# Designing a minibinder against ATP synthase subunit delta

The target is subunit delta of the ATP synthase from Rhodospirillum rubrum. The site is a helical surface in its N-terminal half, where hydrophobic side chains lie among charged ones.

Target sequence: MSSHKAGVTGVAERYATALYELAEDRGALDQVSADLRSLKAMLDESGDLRRVIASPVIGRDDQRKALTALAEKAGFHEIVRNFLGVVAAKHRSFAVPGMIGAFLERLAARRGEVTARIVSATALTSAQKSALTTALNKATGNTVTIDASVDPALLGGMVVRVGSRMVDSSLSTKLKRLQLAMKGVG

Starting binder, 68 residues: SAAARDFFRFWRDNPYDTRPRARRIKRRDLLPYMGIDPRSPAGNRFVDAVFEDDDEDARAHAARRAAQ

Structure prediction before any mutation:
């Protein structure tokens, strides 16, 4: 499918990228990652917390106080606490779950832990999965996990997506060459 | 978790805090609020990311006033 972005996804990615770079600059990626995982767990566990961050009727000052108080009580790093305050002040609290996801995915990619999503017209054989894993590991320098699915509406071939970030032109070219090699010469 | 339960109790006990203290964070105040050196390149990219939509709104507002 053609690439496109949703407004919510764009906001979440933008904020997450900025937080990631800031945390990296401060040498705090591990600490910030741990705090964001803790916040995700709280969101998963508390319907009330989810309602507060998504509610259109809760004022941004109340959202800011709630999020920063939560972060302080949980002992989050100062960068995370203040970031949540900024997000609330900008009326972006609804996007916090997406920000967490985008941050953690970027961190996983940095550490060489990448998921490749492969959609093919027919199910991949074990040999094909193994060949793809080996090729993707070599091409990316990462440890790649294949998440394969089948879409019979494809007229043939496969669609490969590595992580949630836009693949740079060098990686995209390598993937096209891999796709052609796997199709064989017919 | 205990933090999640404490948050719920705080929110329940203060449902109508409409204090106007959540003033718009101005561009120049963002890095001081974050506790970040205003000369930090990563900090300034963070400012740009946060205020991207505000710059568009400010341009639209200025354009309307110029048309008066």
């Amino acid at each position: 499918m053609s690439s496109h972005k949703a407004g919510v996804t764009g906001v979440a990615e933008r904020y997450a990228t900025a937080l990631y770079e800031l945390a990296e600059d401060r040498g705090a990626l591990d600490q910030v990652s741990a705090d964001l995982r803790s916040l995700k767990a709280m969101l998963d566990e508390s319907g009330d917390l989810r309602r507060v961050i998504a509610s259109p009727v809760i004022g941004r000052d109340d959202q800011r106080k709630a999020l920063t108080a939560l972060a302080e009580k949980a002992g989050f790093h100062e960068i995370v606490r203040n970031f949540l305050g900024v997000v609330a002040a900008k009326h972006r609290s609804f996007a916090v779950p997406g920000m967490i996801g985008a941050f953690l995915e970027r961190l996983a990619a940095r550490r060489g832990e990448v998921t490749a999503r492969i959609v093919s017209a027919t199910a991949l054989t074990s040999a094909q999965k193994s060949a793809l894993t080996t090729a993707l590991n070599k091409a990316t320098g990462n440890t790649v996990t294949i998440d394969a699915s089948v879409d019979p509406a494809l007229l043939g071939g496969m669609v490969v997506r590595v992580g949630s970030r836009m693949v740079d032109s060098s990686l995209s070219t390598k993937l096209k060459r891999l796709q052609l090699a796997m199709k064989g010469v017919g | 978790s205990a933090a999640a339960r404490d948050f719920f109790r705080f929110w329940r006990d203060n449902p109508y805090d409409t204090r106007p203290r959540a003033r718009r964070i101005k561009r120049r105040d963002l890095l001081p609020y974050m506790g970040i050196d205003p000369r930090s390149p990563a900090g300034n990219r963070f400012v740009d990311a946060v205020f991207e939509d505000d710059d568009e709104d400010a341009r639209a507002h200025a354009a309307r006033r110029a048309a008066q």

Every structure here is predicted, and each verdict on binding is computed from those structures, not measured. The starting binder cannot be placed reliably on the target. Each mutant is built on the running best and compared with it, and all changes are in the binder.

## Aspartate 6 to glutamine, glycine 43 to asparagine

This mutant is predicted to bind worse than the start. It removes a charge from helix 1 and adds a polar side chain to helix 3, but neither design docks convincingly, so contacts offer no explanation.

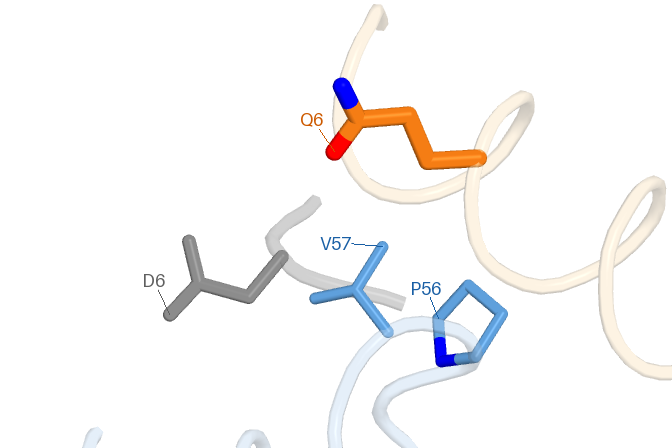
Aspartate 6 to glutamine near target Pro56 and Val57, with the old binder laid onto the new pose (old side chain gray, new orange, target blue). These views use one predicted model apiece and draw its polar contacts as dashes; the text goes by what most predictions agree on, which may be fewer bonds.

## Arginine 45 to glutamine

Glutamine here makes a poorer predicted binder. Helix 3 loses a positive charge, and the binder's placement stays uncertain.

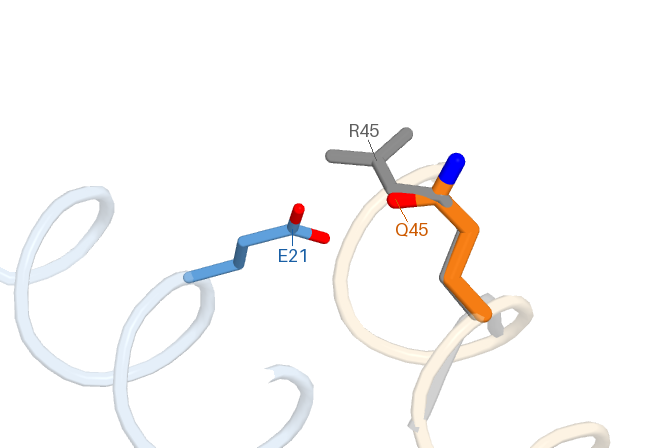
Arginine 45 to glutamine, with target Glu21.

## Leucine 30 to methionine, phenylalanine 51 to tryptophan

The pair is predicted to bind worse. Both side chains, in helices 2 and 3 respectively, stay hydrophobic, and there is still no dependable interface to interpret.

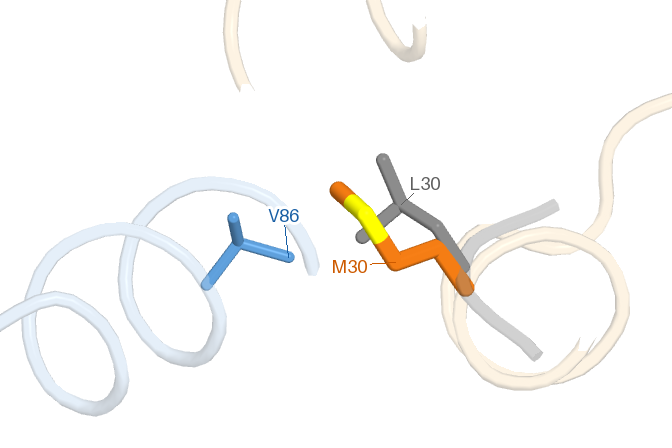
Leucine 30 to methionine, with target Val86.

## Alanine 42 to threonine

The result is a poorer predicted binder. Beta-branched threonine generally suits a helix less well than alanine, which might matter in helix 3, but the docking is too uncertain to say.

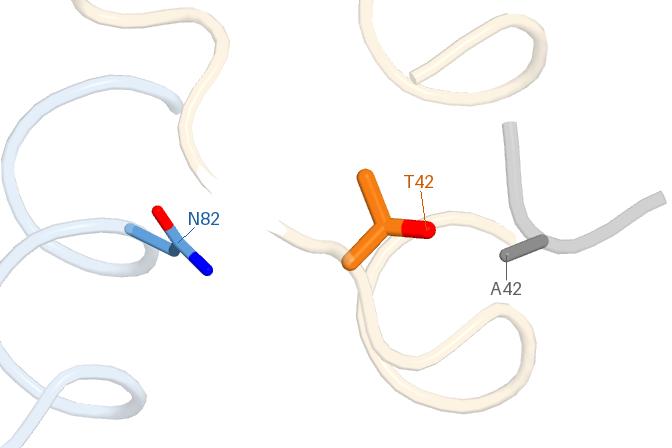
Alanine 42 to threonine near target Asn82, with the old binder laid onto the new pose.

## Arginine 19 to aspartate, alanine 49 to glutamate

This mutant is also predicted to bind worse. Reversing a loop charge and adding an acid to helix 3 leaves the binder without a settled position, so the start remains the running best.

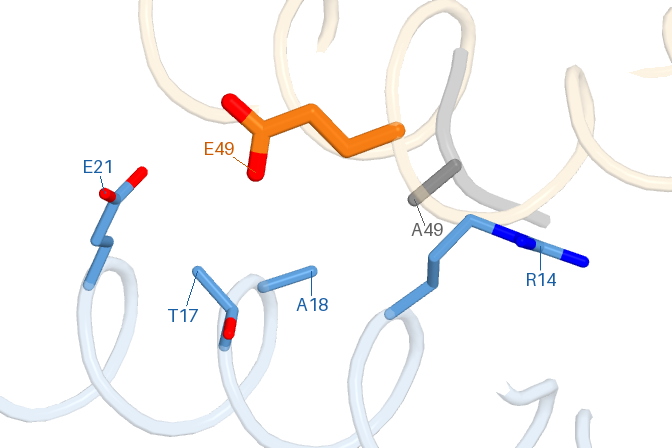
Alanine 49 to glutamate, with target Arg14, Thr17, Ala18 and Glu21.

## Phenylalanine 8 to tyrosine, phenylalanine 51 to leucine

These changes give a better predicted binder, and both are kept. The design now docks credibly, although neither Tyr8 in helix 1 nor Leu51 in helix 3 touches the target consistently. The benefit may come through the binder's own packing, and neither change can be credited alone.

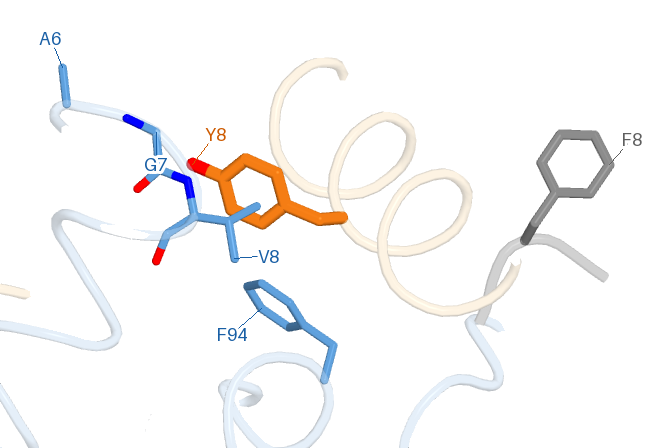
Phenylalanine 8 to tyrosine near target Ala6, Gly7, Val8 and Phe94, with the old binder laid onto the new pose.

## Tyrosine 33 to phenylalanine

Without the hydroxyl, this design is predicted to bind worse. Tyr33, in helix 2, rests against target Asn82 and Val86 and hydrogen-bonds to Asn82 through backbone. Phenylalanine could in principle do the same, so these contacts do not explain why the docking becomes unreliable.

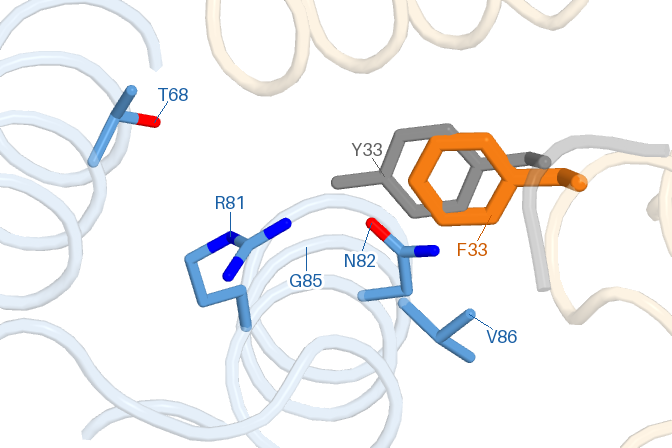
Tyrosine 33 to phenylalanine, with target Thr68, Arg81, Asn82, Gly85 and Val86.

## Serine 40 to proline, glycine 43 to serine

Together these make a far poorer predicted binder. In the running best, loop residue Ser40 hydrogen-bonds to target Asp25, and Gly43 grazes target Leu22. Proline cannot donate that bond, and serine may crowd Leu22. Either could be why the binder loses its defined position.

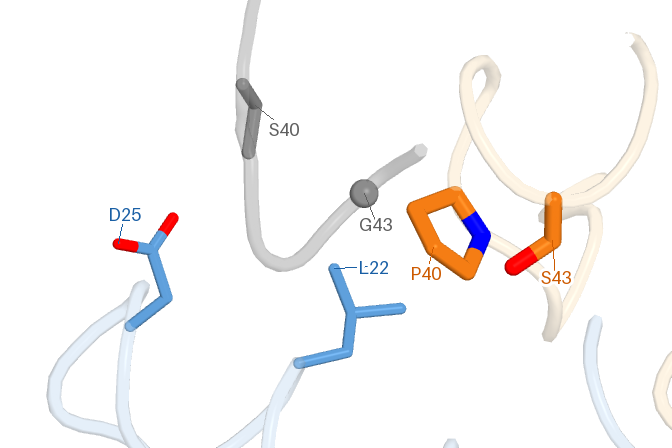
Serine 40 to proline and glycine 43 to serine near target Leu22 and Asp25, with the mutant laid onto the earlier pose.

## Valine 50 to tryptophan

The tryptophan mutant is predicted to bind much worse. Val50, in helix 3, nestles against target Tyr15, Val86 and Lys90. An indole ring is probably too large for that space, and no trustworthy complex emerges.

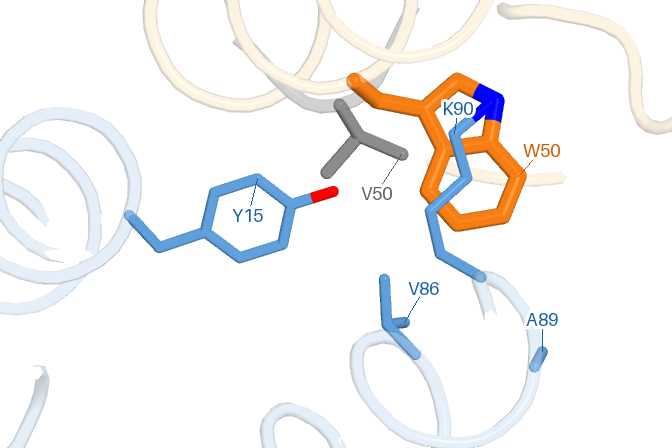
Valine 50 to tryptophan, with target Tyr15, Val86, Ala89 and Lys90.

## Arginine 23 to tyrosine, arginine 45 to tyrosine

This is a much poorer predicted binder, with uncertain docking. Arg23, in helix 2, lies against target His91 and the like-charged Arg60, so a neutral replacement might ease repulsion. However, Arg45 forms a salt bridge with target Glu21 that tyrosine cannot make. That loss is a plausible cause, though this pair does not isolate it.

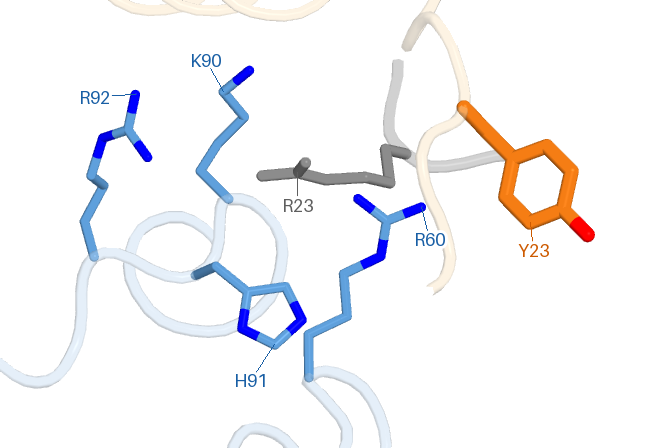
Arginine 23 to tyrosine, with target Arg60, Lys90, His91 and Arg92.

## Alanine 22 to phenylalanine, phenylalanine 46 to glycine

The mutant is predicted to bind far worse, and its placement becomes doubtful. Ala22, in helix 2, has no regular target partner, whereas Phe46, in helix 3, covers target Ala18, Leu22 and Phe83. Glycine would leave that hydrophobic patch bare and may loosen the helix, though the added bulk at 22 could also contribute.

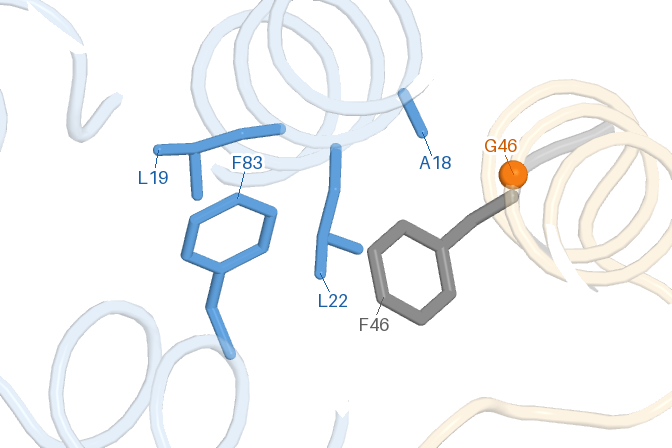
Phenylalanine 46 to glycine, with target Ala18, Leu19, Leu22 and Phe83.

## Arginine 23 to glycine, phenylalanine 46 to methionine

Here the design is predicted to bind worse, again without a reliable placement. Flexible methionine may fill the patch around target Phe83 less well than a ring. Glycine at 23 also gives up the side chain that meets target Arg60 and His91, so the cause is unclear.

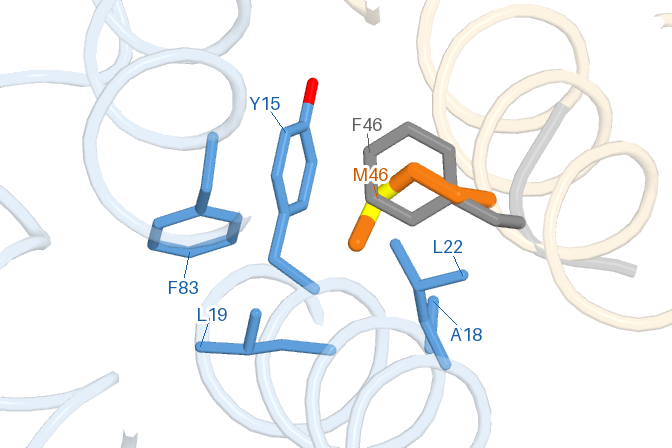
Phenylalanine 46 to methionine, with target Tyr15, Ala18, Leu19, Leu22 and Phe83.

## Tryptophan 11 to glutamine

Glutamine yields a poorer predicted binder. Trp11, in helix 1, only brushes target Pro56, which seems too little to explain why the docking turns uncertain. Its ring may help hold the binder in shape.

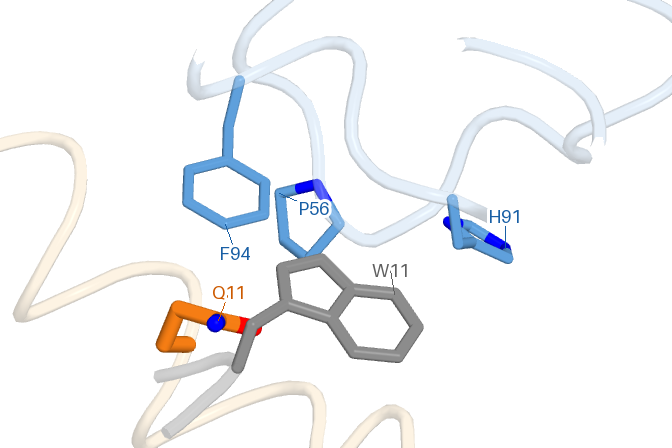
Tryptophan 11 to glutamine near target Pro56, His91 and Phe94, with the mutant laid onto the earlier pose.

## Glycine 35 to asparagine, glutamate 52 to leucine

This combination is predicted to bind better and becomes the running best. Locally, little differs: loop position 35 keeps its backbone hydrogen bond to target Arg26, and position 52 in helix 3 still just skims target Arg14.

The binder does shift, however. Its Asp54 now leans on target Lys90, its Asp57 forms a salt bridge with that lysine, and its Arg23 leaves target Arg60. Better charge matching probably helps, but the two changes cannot be separated.

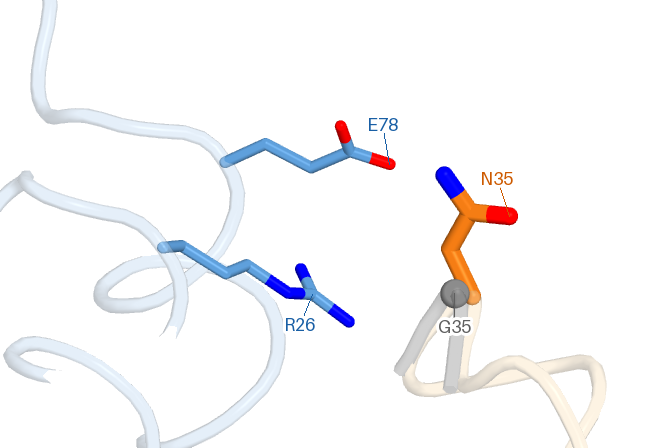
Glycine 35 to asparagine, with target Arg26 and Glu78.

## Tyrosine 33 to phenylalanine, with Asn35 and Leu52 present

In this background the change gives a better predicted binder and is kept. Phe33 retains the packing on target Asn82 and Val86 and the backbone hydrogen bond. Elsewhere, binder Tyr8, Pro15 and Leu52 settle against target Gly85, Arg60 and Arg14 respectively, while binder Phe46 and Asp53 stop packing against target Leu19 and Lys90.

The same change was unfavorable earlier, so its value appears to depend on the surrounding sequence and the shifted pose.

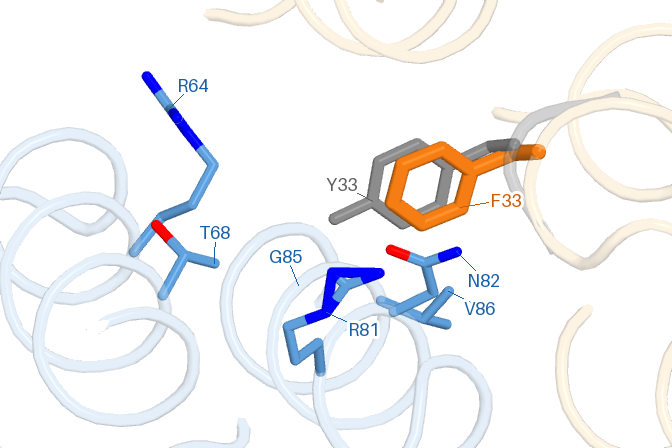
Tyrosine 33 to phenylalanine, with target Arg64, Thr68, Arg81, Asn82, Gly85 and Val86.

## Aspartate 29 to leucine

The leucine mutant is predicted to bind far better and is carried forward. Neither residue at this helix 2 position contacts the target steadily, so the effect is probably indirect, perhaps because leucine favors a helix more than aspartate does.

Binder Tyr8 now reaches target Ala89, and binder Asp53 regains its packing on target Lys90, along with a salt bridge. Meanwhile, binder Trp11, Pro15 and Leu30 let go of target Ala89, Arg60 and Val86 respectively.

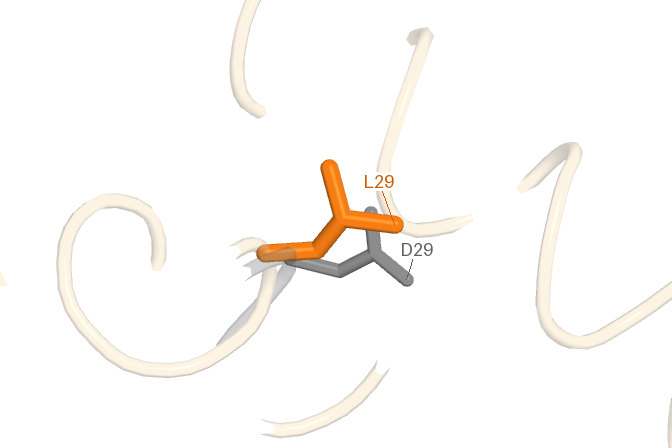
Aspartate 29 to leucine, with no target residue near enough to draw.

## Phenylalanine 46 to valine

With valine, the design is a poorer predicted binder. It still meets target Ala18 and Leu22 but no longer reaches Phe83. Binder Met34 also loses its backbone hydrogen bond to target Arg26, while binder Asn35 gains contact with target Glu78. This single change suggests the patch needs a large ring, consistent with the glycine and methionine mutants.

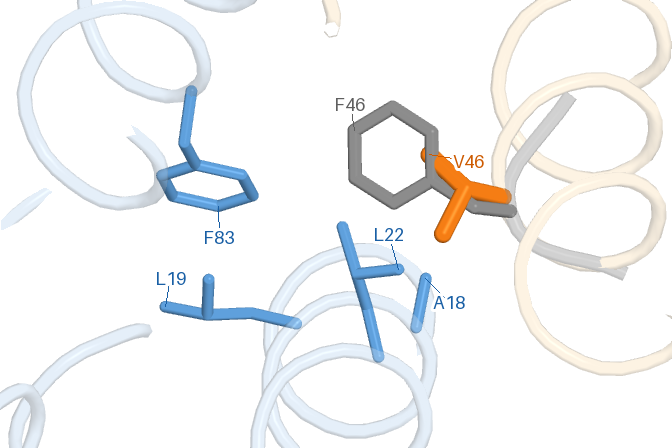
Phenylalanine 46 to valine, with target Ala18, Leu19, Leu22 and Phe83.

## Valine 50 to leucine, glutamate 56 to glutamine

This mutant is predicted to bind much worse. Position 50 keeps target Val86 but trades Lys90 for Tyr15. Further along helix 3, the salt bridge from Glu56 to target Arg14 becomes a hydrogen bond, and binder Asp57 loses its bridge to target Lys90. Extra bulk, lost charge or both could be responsible.

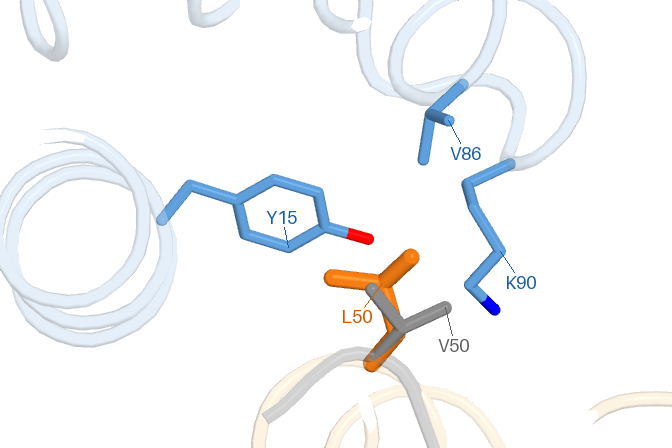
Valine 50 to leucine, with target Tyr15, Val86 and Lys90.

## What this target wants

The best design overall comes from the aspartate 29 to leucine mutant, and it carries Tyr8, Leu29, Phe33, Asn35, Leu51 and Leu52. It docks with confidence and is predicted to bind far better than the start.

Final binder: SAAARDFYRFWRDNPYDTRPRARRIKRRLLLPFMNIDPRSPAGNRFVDAVLLDDDEDARAHAARRAAQ

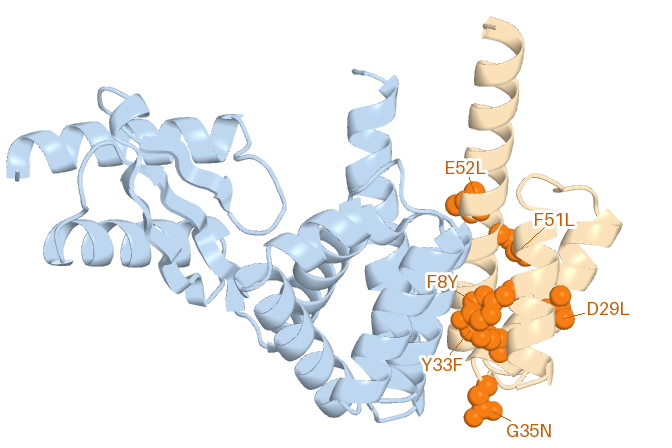
The final complex, with the target pale blue, the binder pale orange and side chains that differ from the start as orange spheres.

The predictions favor a hydrophobic center. Binder Phe46 spans target Ala18, Leu22 and Phe83, while compact Val50 fits against target Val86 and Lys90. Binder Phe33 and Met34 cover target Asn82 and Val86, and the aromatic Phe7, Tyr8 and Trp11 lie along the target stretch from Gly85 to Lys90.

Around that center, the models favor complementary charges. Binder Asp53, Asp54, Glu56 and Asp57 face the basic cluster of target Arg14, Lys90 and Arg92, and binder Arg45 pairs with target Glu21. Binder Ser40 hydrogen-bonds to target Asp25, and positions 34 and 35 make backbone hydrogen bonds with target Arg26.

The predictions argue against shrinking binder position 46, enlarging 50 or replacing Trp11 with glutamine. Removing the polar groups at 40, 45 or 56 also looks risky, although that evidence comes from paired changes or an uncertain pose. Away from the interface, they favor leucine over aspartate at 29, and their preference for phenylalanine at 33 appears only once Asn35 and Leu52 are in place.